# A nanobody against an actinomycete acyl carrier protein

The nanobody covered a largely helical face of an acyl carrier protein from Actinomycetes, where exposed hydrophobic side chains and a loop tyrosine lay among acidic residues. All structures and effects on binding described here came from computational prediction, and none was measured.

Target sequence: MSTEPTEAPARDEVESTVHRLLAEILYVEPEEVDLETGFIDLGLDSILAVEYVAQLKSELGVSETIEELHDLGTPRALVDHILAESAAA

Starting nanobody: QVQLQESGGGLVQAGGSLRLSCAASGSISSFLRMDWDRQAPGKQRELVATILRTGSIKYADSVKGRFTISRDNAKNTVYLQMNSLKPEDTAVYYCNALERLSFRYIEEYWGQGTQVTVSS

Structure prediction before any mutation:
């Protein structure tokens, strides 16, 4: 169970990172963010999304584009997408 | 309701400098971002510079290396230092900000604009 992720991060690590970065960028309390609330409803506009995508790349090594982020729509969909891409790699 | 007021515009010769200020009527520490936009006659408004709450800064390509955005939270003010001005920089410059008022409520503020005119 407690193994160092070297290639594929665990779901809880991806969820935690996605959640924390979003809360930091959008200036909300982490406990107020749920993974089902849409990015647009949370206030993640294209300018803020540039920063979010950069932080996701920095911490998780993912290469999501802003268009992909918009299409996914929610933090839950983003987490699922990241995990699916990690498993395929 | 926060109000934004731009100042520091004017007439300047090419190669000159101006410093724009955007003073907020309240605290800016909770703003998600503050921007400078500009609109020249007959053109679409364009983003010039932005500073995020996180400290990240972005510039339009046309102004990189010449313009610098900064903020002073104690004075509730954002600045745009404009150096090496060109006639193409002539426009009305607007301050814009995005503030989270609650979990589900975000407010956008715009200033009235300040004219910058760069003569050749």
């Amino acid at each position: 169970m407690s193994t160092e992720p070297t290639e594929a991060p665990a779901r809880d690590e991806v969820e935690s990172t996605v959640h924390r970065l979003l809360a930091e960028i959008l200036y909300v309390e982490p406990e107020e963010v749920d993974l089902e609330t849409g990015f647009i409803d949370l206030g993640l506009d294209s300018i803020l999304a540039v920063e979010y995508v950069a932080q996701l790349k920095s911490e998780l090594g993912v290469s999501e584009t802003i268009e992909e982020l918009h299409d996914l729509g929610t933090p839950r969909a983003l987490v699922d997408h990241i995990l699916a891409e990690s498993a395929a790699a | 309701q926060v109000q934004l007021q731009e100042s520091g515009g004017g007439l300047v010769q090419a190669g000159g400098s101006l410093r724009l200020s955007c003073a907020a009527s309240g605290s800016i520490s909770s703003f998600l971002r503050m921007d400078w936009d500009r609109q020249a006659p007959g053109k679409q408004r364009e983003l010039v510079a932005t500073i995020l709450r996180t400290g990240s800064i972005k510039y339009a390509d046309s102004v990189k290396g010449r313009f610098t955005i900064s903020r002073d939270n104690a004075k509730n003010t954002v600045y745009l230092q404009m150096n090496s001005l060109k006639p193409e920089d002539t426009a009305v410059y607007y301050c814009n900000a995005l503030e989270r008022l609650s979990f589900r409520y975000i407010e956008e503020y715009w200033g009235q604009g300040t004219q910058v005119t760069v003569s050749s």

Numbering is sequential along each chain, rather than following an antibody scheme. In the starting model, CDR1 lay against the target's Leu26, Tyr27, Ile47 and Leu48 and formed a salt bridge with Asp45. CDR2 reached Ile25, Tyr27, Leu48 and Glu51, while CDR3 covered the area around Val28, Leu42 and Gly43. Each mutant carried one replacement in the nanobody and was compared with the working design, the best sequence up to that point.

## 1. S56N

Ser56 in CDR2 made a hydrogen bond to the target's Glu51. With asparagine there, predicted binding was essentially unchanged. Asn56 kept the bond and also rested against Glu51, while the nanobody's Thr50 gained contact with the target's Ile47. Either small hydrogen-bond donor apparently suited the carboxylate, and the starting sequence remained the working design.

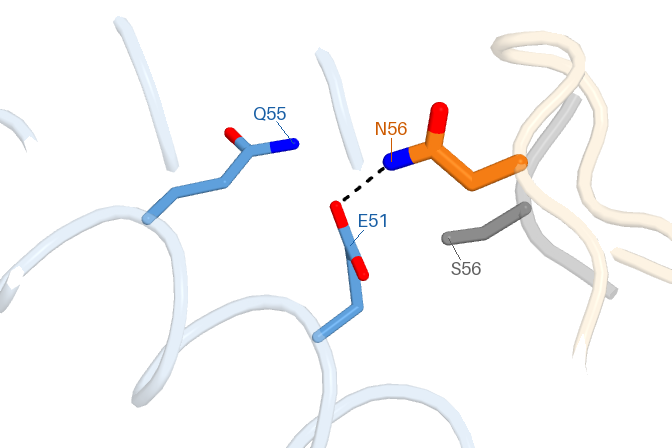
S56N beside the target's Glu51 and Gln55, with the old side chain gray, the new one orange and target residues blue. These views use one predicted model apiece and draw its polar contacts as dashes; only those that persist from model to model count as bonds in the text.

## 2. S30R

Ser30 in CDR1 lay against the target's Tyr27. The arginine mutant scored below the working design and was dropped. Arg30 still touched Tyr27, but the nanobody's Arg33 lost contact with the target's Leu48. The long side chain found no new partner and may have disturbed how CDR1 sat.

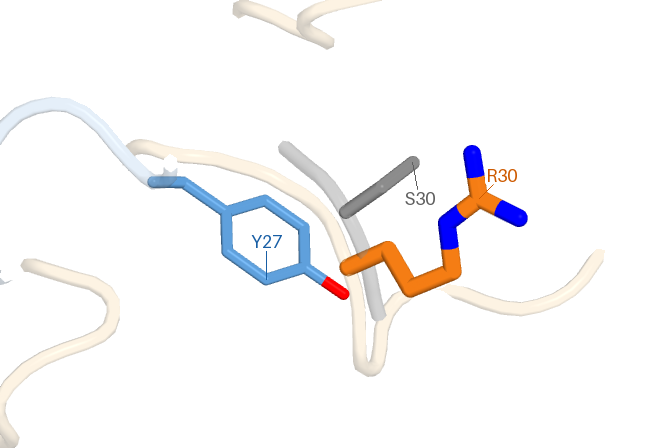
S30R next to the target's Tyr27.

## 3. D35S

Asp35, at the end of CDR1, only grazed the target's Ile47. Serine improved predicted binding, and this mutant became the working design. Ser35 touched Ile47 just as lightly, but the nanobody's Thr50 now packed against that residue. The same contact had appeared with S56N to no benefit, so the likelier explanation was the removal of a negative charge near a hydrophobic side chain on an acidic target.

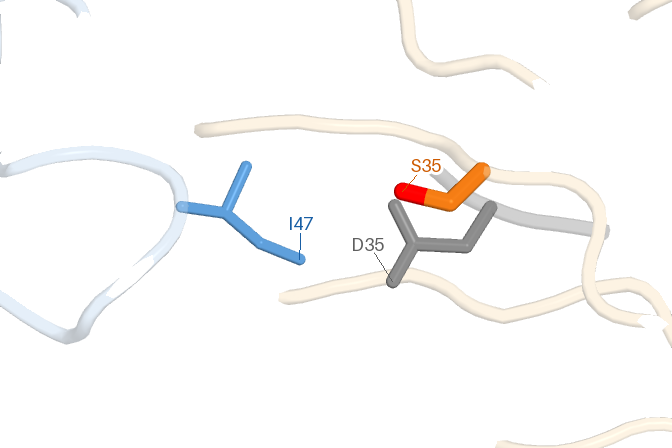
D35S with the target's Ile47.

## 4. S56L

Leucine replaced Ser56, the CDR2 residue hydrogen-bonded to the target's Glu51. Predicted binding was reduced, and serine stayed. Leu56 leaned on Glu51 but had no donor to offer its carboxylate. Since asparagine had kept the bond and been tolerated, polarity seemed to matter more here than added contact.

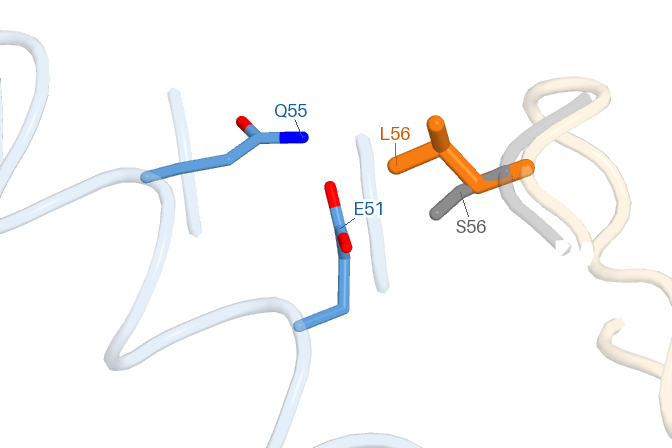
S56L near the target's Glu51 and Gln55.

## 5. T54L

In the working design, Thr54 of CDR2 brushed the target's Glu24, Ile25 and Glu51. The leucine mutant ranked far worse and was discarded. It could not be placed reliably on the target, so its contacts were unknown. Leucine is longer than threonine and branches farther from the backbone, which may have been a poor fit for this turn.

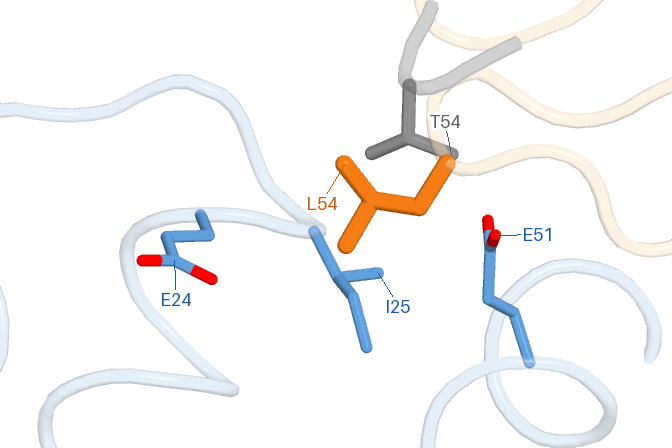
T54L with the target's Glu24, Ile25 and Glu51.

## 6. L98Q

Leu98, near the base of CDR3, made only glancing contact with the target's Gly43, Asp45 and Leu48. Glutamine sharply reduced predicted binding and was not kept. No dependable model of the complex emerged. Leucine may have supported the loop or sheltered the nearby hydrophobic surface in a way that a polar amide could not.

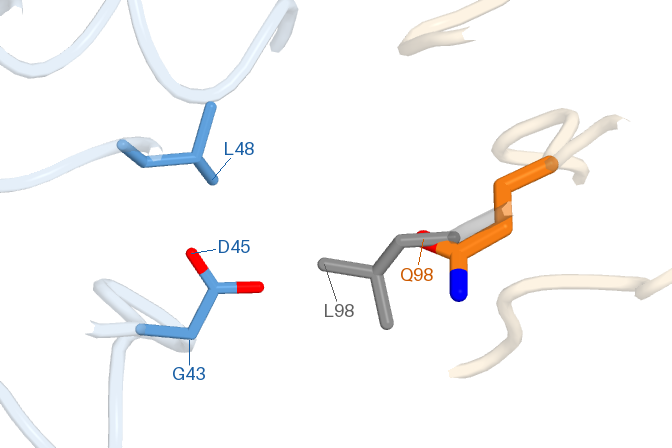
L98Q near the target's Gly43, Asp45 and Leu48.

## 7. R53K

Arg53 in CDR2 rested on the target's Tyr27. The lysine mutant ranked worse, so arginine was retained. Lys53 still reached Tyr27, but the nanobody's Ser30 lost its contact with that ring, while Phe103 gained one with the target's Val33. Positive charge alone was apparently insufficient, perhaps because arginine's flat guanidinium group lies better against an aromatic ring.

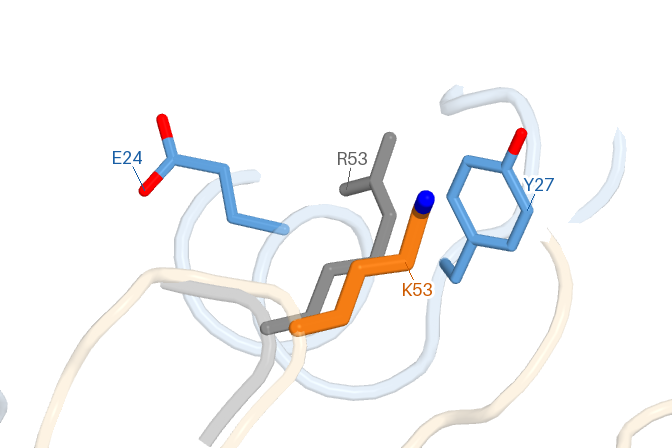
R53K beside the target's Glu24 and Tyr27.

## 8. R53Y

Tyrosine was substituted for the same Arg53, which packed against the target's Tyr27. This mutant scored far below the working design and was set aside. Its position on the target was too uncertain to interpret. A ring could in principle stack on Tyr27, but it lacked arginine's charge and flexibility, either of which may have mattered.

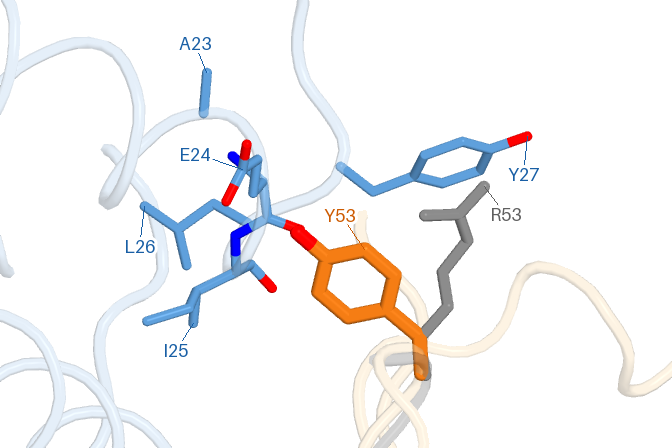
R53Y laid onto the earlier design's pose, with the target's Ala23, Glu24, Ile25, Leu26 and Tyr27.

## 9. L98Y

Leu98 of CDR3, lightly touching the target's Gly43, Asp45 and Leu48, was changed to tyrosine. Predicted binding fell steeply, and leucine stayed.

Tyr98 nevertheless hydrogen-bonded to the backbone of Gly43 and packed against Asp45 and Leu48. Elsewhere, the nanobody's Lys58 gained a salt bridge to the target's Glu51, and Phe103 lost contact with the target's Val28. These contacts did not explain so large a drop. Together with L98Q, the result suggested a need for leucine's compact, nonpolar shape.

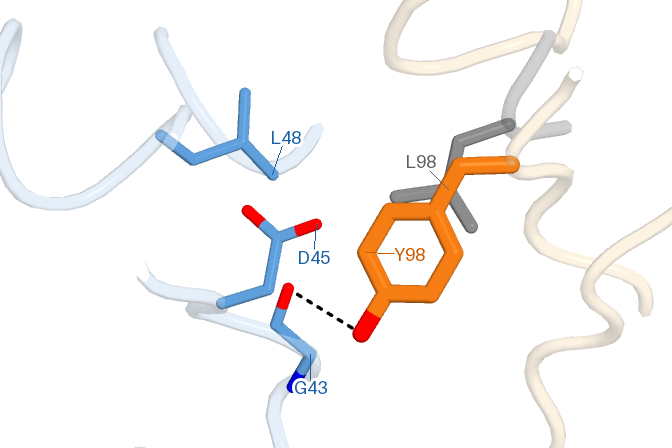
L98Y with the target's Gly43, Asp45 and Leu48.

## 10. R53I

Isoleucine took the place of Arg53, the CDR2 partner of the target's Tyr27. The mutant ranked much worse and was dropped. It yielded no trustworthy arrangement of the two proteins. Lysine, which preserved the charge and much of the length, had cost less than tyrosine or isoleucine, so both properties probably counted, with the guanidinium group adding something further.

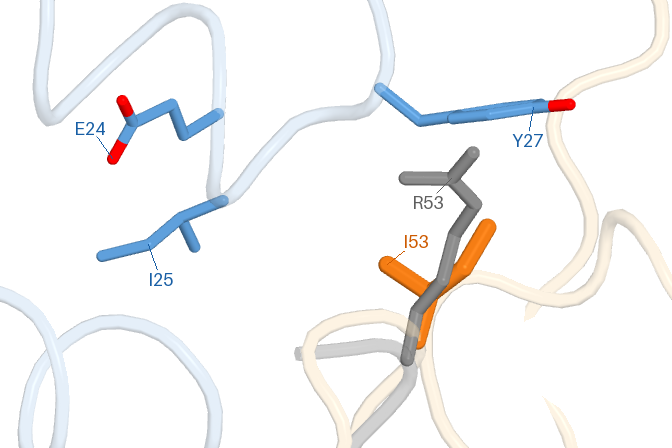
R53I near the target's Glu24, Ile25 and Tyr27.

## 11. T54V

Thr54 in CDR2, at the fringe of the target's Glu24, Ile25 and Glu51, was changed to valine. Predicted binding improved, and the working design became D35S+T54V.

Val54 brushed the same residues along with the target's Gln55, and the nanobody's Lys58 formed a salt bridge with Glu51. Valine keeps threonine's branched shape but swaps its hydroxyl for a methyl group, which may have suited nearby Ile25. Given the leucine result, extra hydrophobicity seemed useful only at about the original size and shape.

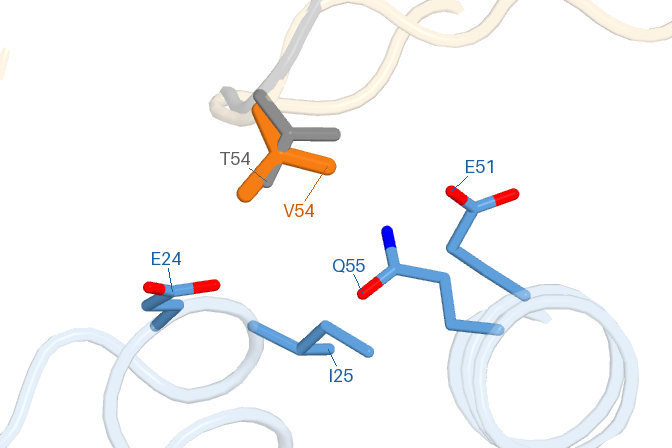
T54V with the target's Glu24, Ile25, Glu51 and Gln55.

## 12. F103Y

Phe103 in CDR3 packed against the target's Val28, Glu32 and Leu42. Tyrosine left predicted binding about the same and was not adopted. Tyr103 hydrogen-bonded to the backbone of the target's Glu32 and Asp34, and its packing shifted from Val28 to Val33. The salt bridge from the nanobody's Lys58 to Glu51 disappeared. Gains and losses may have cancelled.

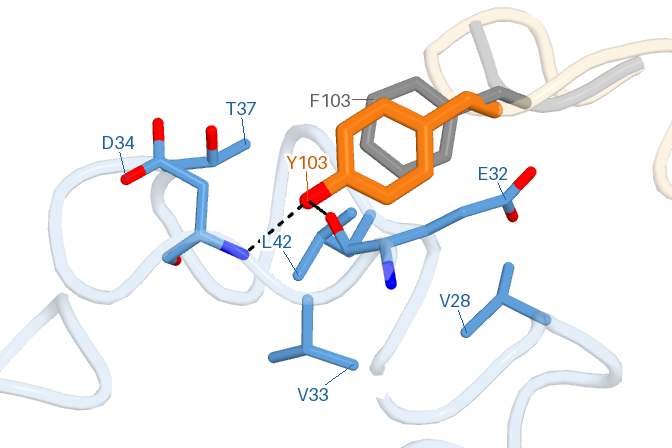
F103Y among the target's Val28, Glu32, Val33, Asp34, Thr37 and Leu42.

## 13. F103L

Leucine replaced Phe103, whose ring lay on the target's Val28, Glu32 and Leu42. The mutant ranked level with the working design, which kept phenylalanine. Leu103 reached the same residues, suggesting that this patch accepted hydrophobic bulk without requiring an aromatic ring.

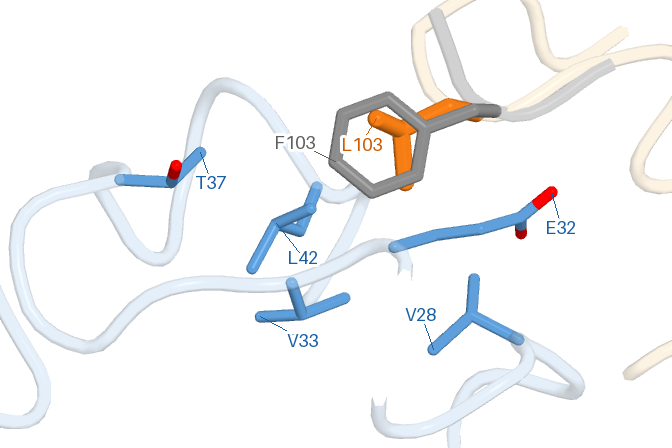
F103L with the target's Val28, Glu32, Val33, Thr37 and Leu42.

## 14. K58R

Lys58 in CDR2 formed a salt bridge with the target's Glu51. The arginine mutant scored above the working design, and the replacement was carried forward with D35S+T54V. Arg58 preserved the bridge and also packed against the target's Val50. Its longer reach and broader charged group probably let it serve the carboxylate and the neighbouring helix surface together.

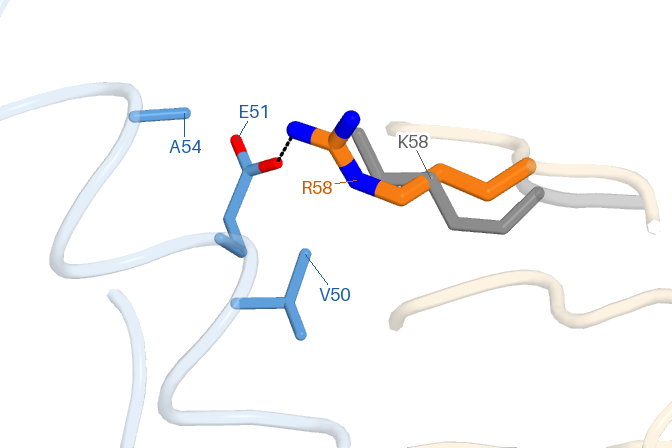
K58R beside the target's Val50, Glu51 and Ala54.

## 15. F103Y

Tyrosine was tried at position 103 again, now with Arg58 present and Phe103 still resting on the target's Val28, Glu32 and Leu42. Predicted binding was effectively unchanged, so phenylalanine remained. Tyr103 kept those contacts and added a hydrogen bond to the Glu32 backbone. Such a bond may do little more than replace one to water.

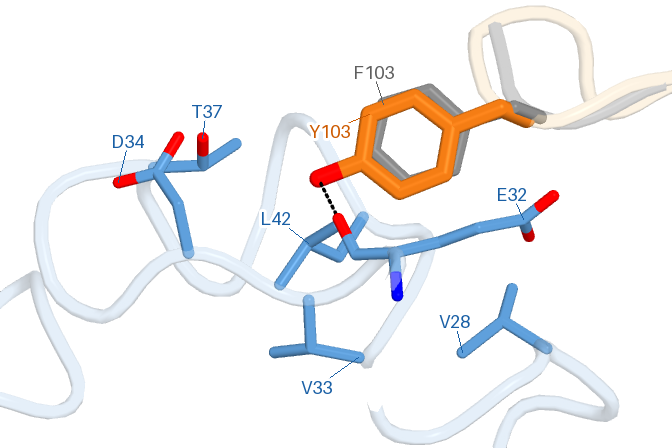
F103Y in the Arg58 background, with the target's Val28, Glu32, Val33, Asp34, Thr37 and Leu42.

## 16. S35Y

Ser35 in CDR1 had no consistent contact with the target in the working design. Tyrosine greatly reduced predicted binding, and serine was kept. The prediction did not settle on a credible complex. A large ring may have crowded neighbouring nanobody residues or the target's Ile47. With the earlier gain from removing aspartate, this pointed to a small, neutral residue.

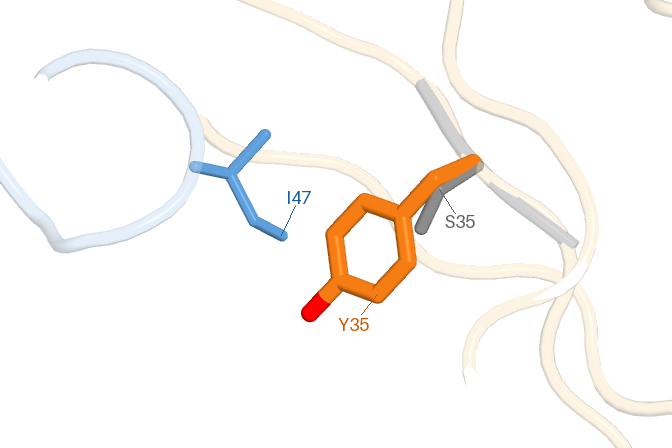
S35Y laid onto the earlier design's pose, near the target's Ile47.

## 17. R104T

Arg104 in CDR3 made no persistent contact with the target. The threonine mutant ranked worse and was not carried forward. Thr104 found no regular partner either, so contacts did not explain the loss. Weaker long-range attraction to the acidic target, or an altered loop shape, could have been responsible.

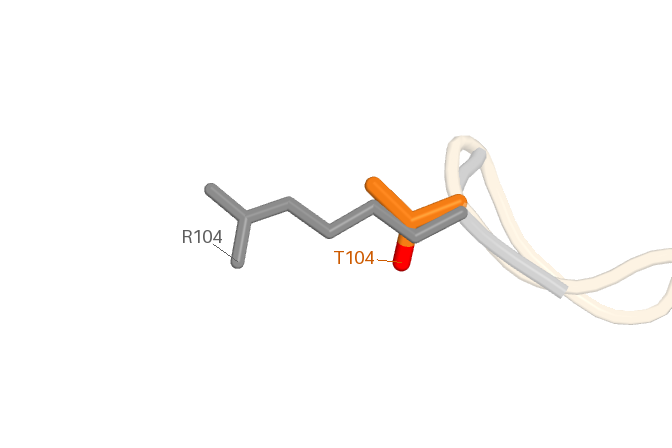
R104T, with no target residue close enough to be drawn.

## The final design

The best design was D35S+T54V+K58R. It ranked far better than the starting nanobody, although its predicted interface was only moderately confident.

Final nanobody: QVQLQESGGGLVQAGGSLRLSCAASGSISSFLRMSWDRQAPGKQRELVATILRVGSIRYADSVKGRFTISRDNAKNTVYLQMNSLKPEDTAVYYCNALERLSFRYIEEYWGQGTQVTVSS

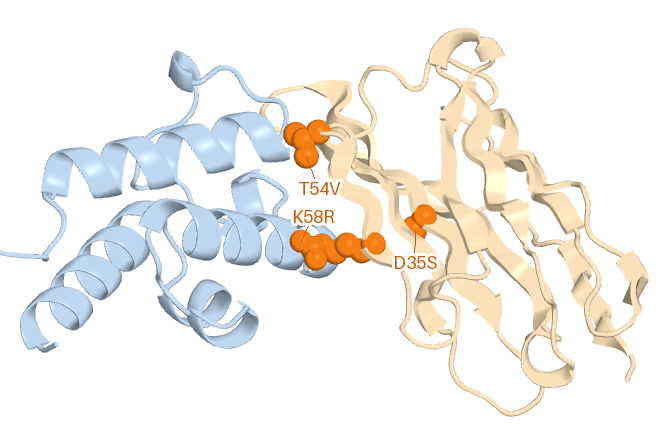
The whole final complex, with the target pale blue, the nanobody pale orange and the side chains that differ from the start as orange spheres.

## What the predictions favored

The modelled interface centred on the target's Ile47 and Leu48, covered by the nanobody's Leu32, Arg33, Leu47, Thr50 and Leu52. Arg33 also paired with the target's Asp45. In CDR3, Arg100 hydrogen-bonded to the backbone of the target's Leu26 and Leu42, and Ile106 lay on Gly43. None of these nanobody positions was varied, so their importance was inferred from contacts alone.

Among the tested nanobody positions, the predictions favored arginine at 53 against the target's Tyr27, and arginine at 58 with a small hydrogen-bond donor at 56 around the target's Glu51. They preferred serine at 30 and 35, compact valine at 54, leucine at 98 and arginine at 104. At 103, phenylalanine, tyrosine and leucine covered the target's Leu42 patch about equally well.

The changes to avoid were added bulk at 30, 35 or 54, a negative charge at 35, loss of the donor at 56, and the tested substitutes for Arg53, Leu98 and Arg104. Additional contacts alone were a poor guide, and some of the largest predicted losses came at positions that hardly touched the target.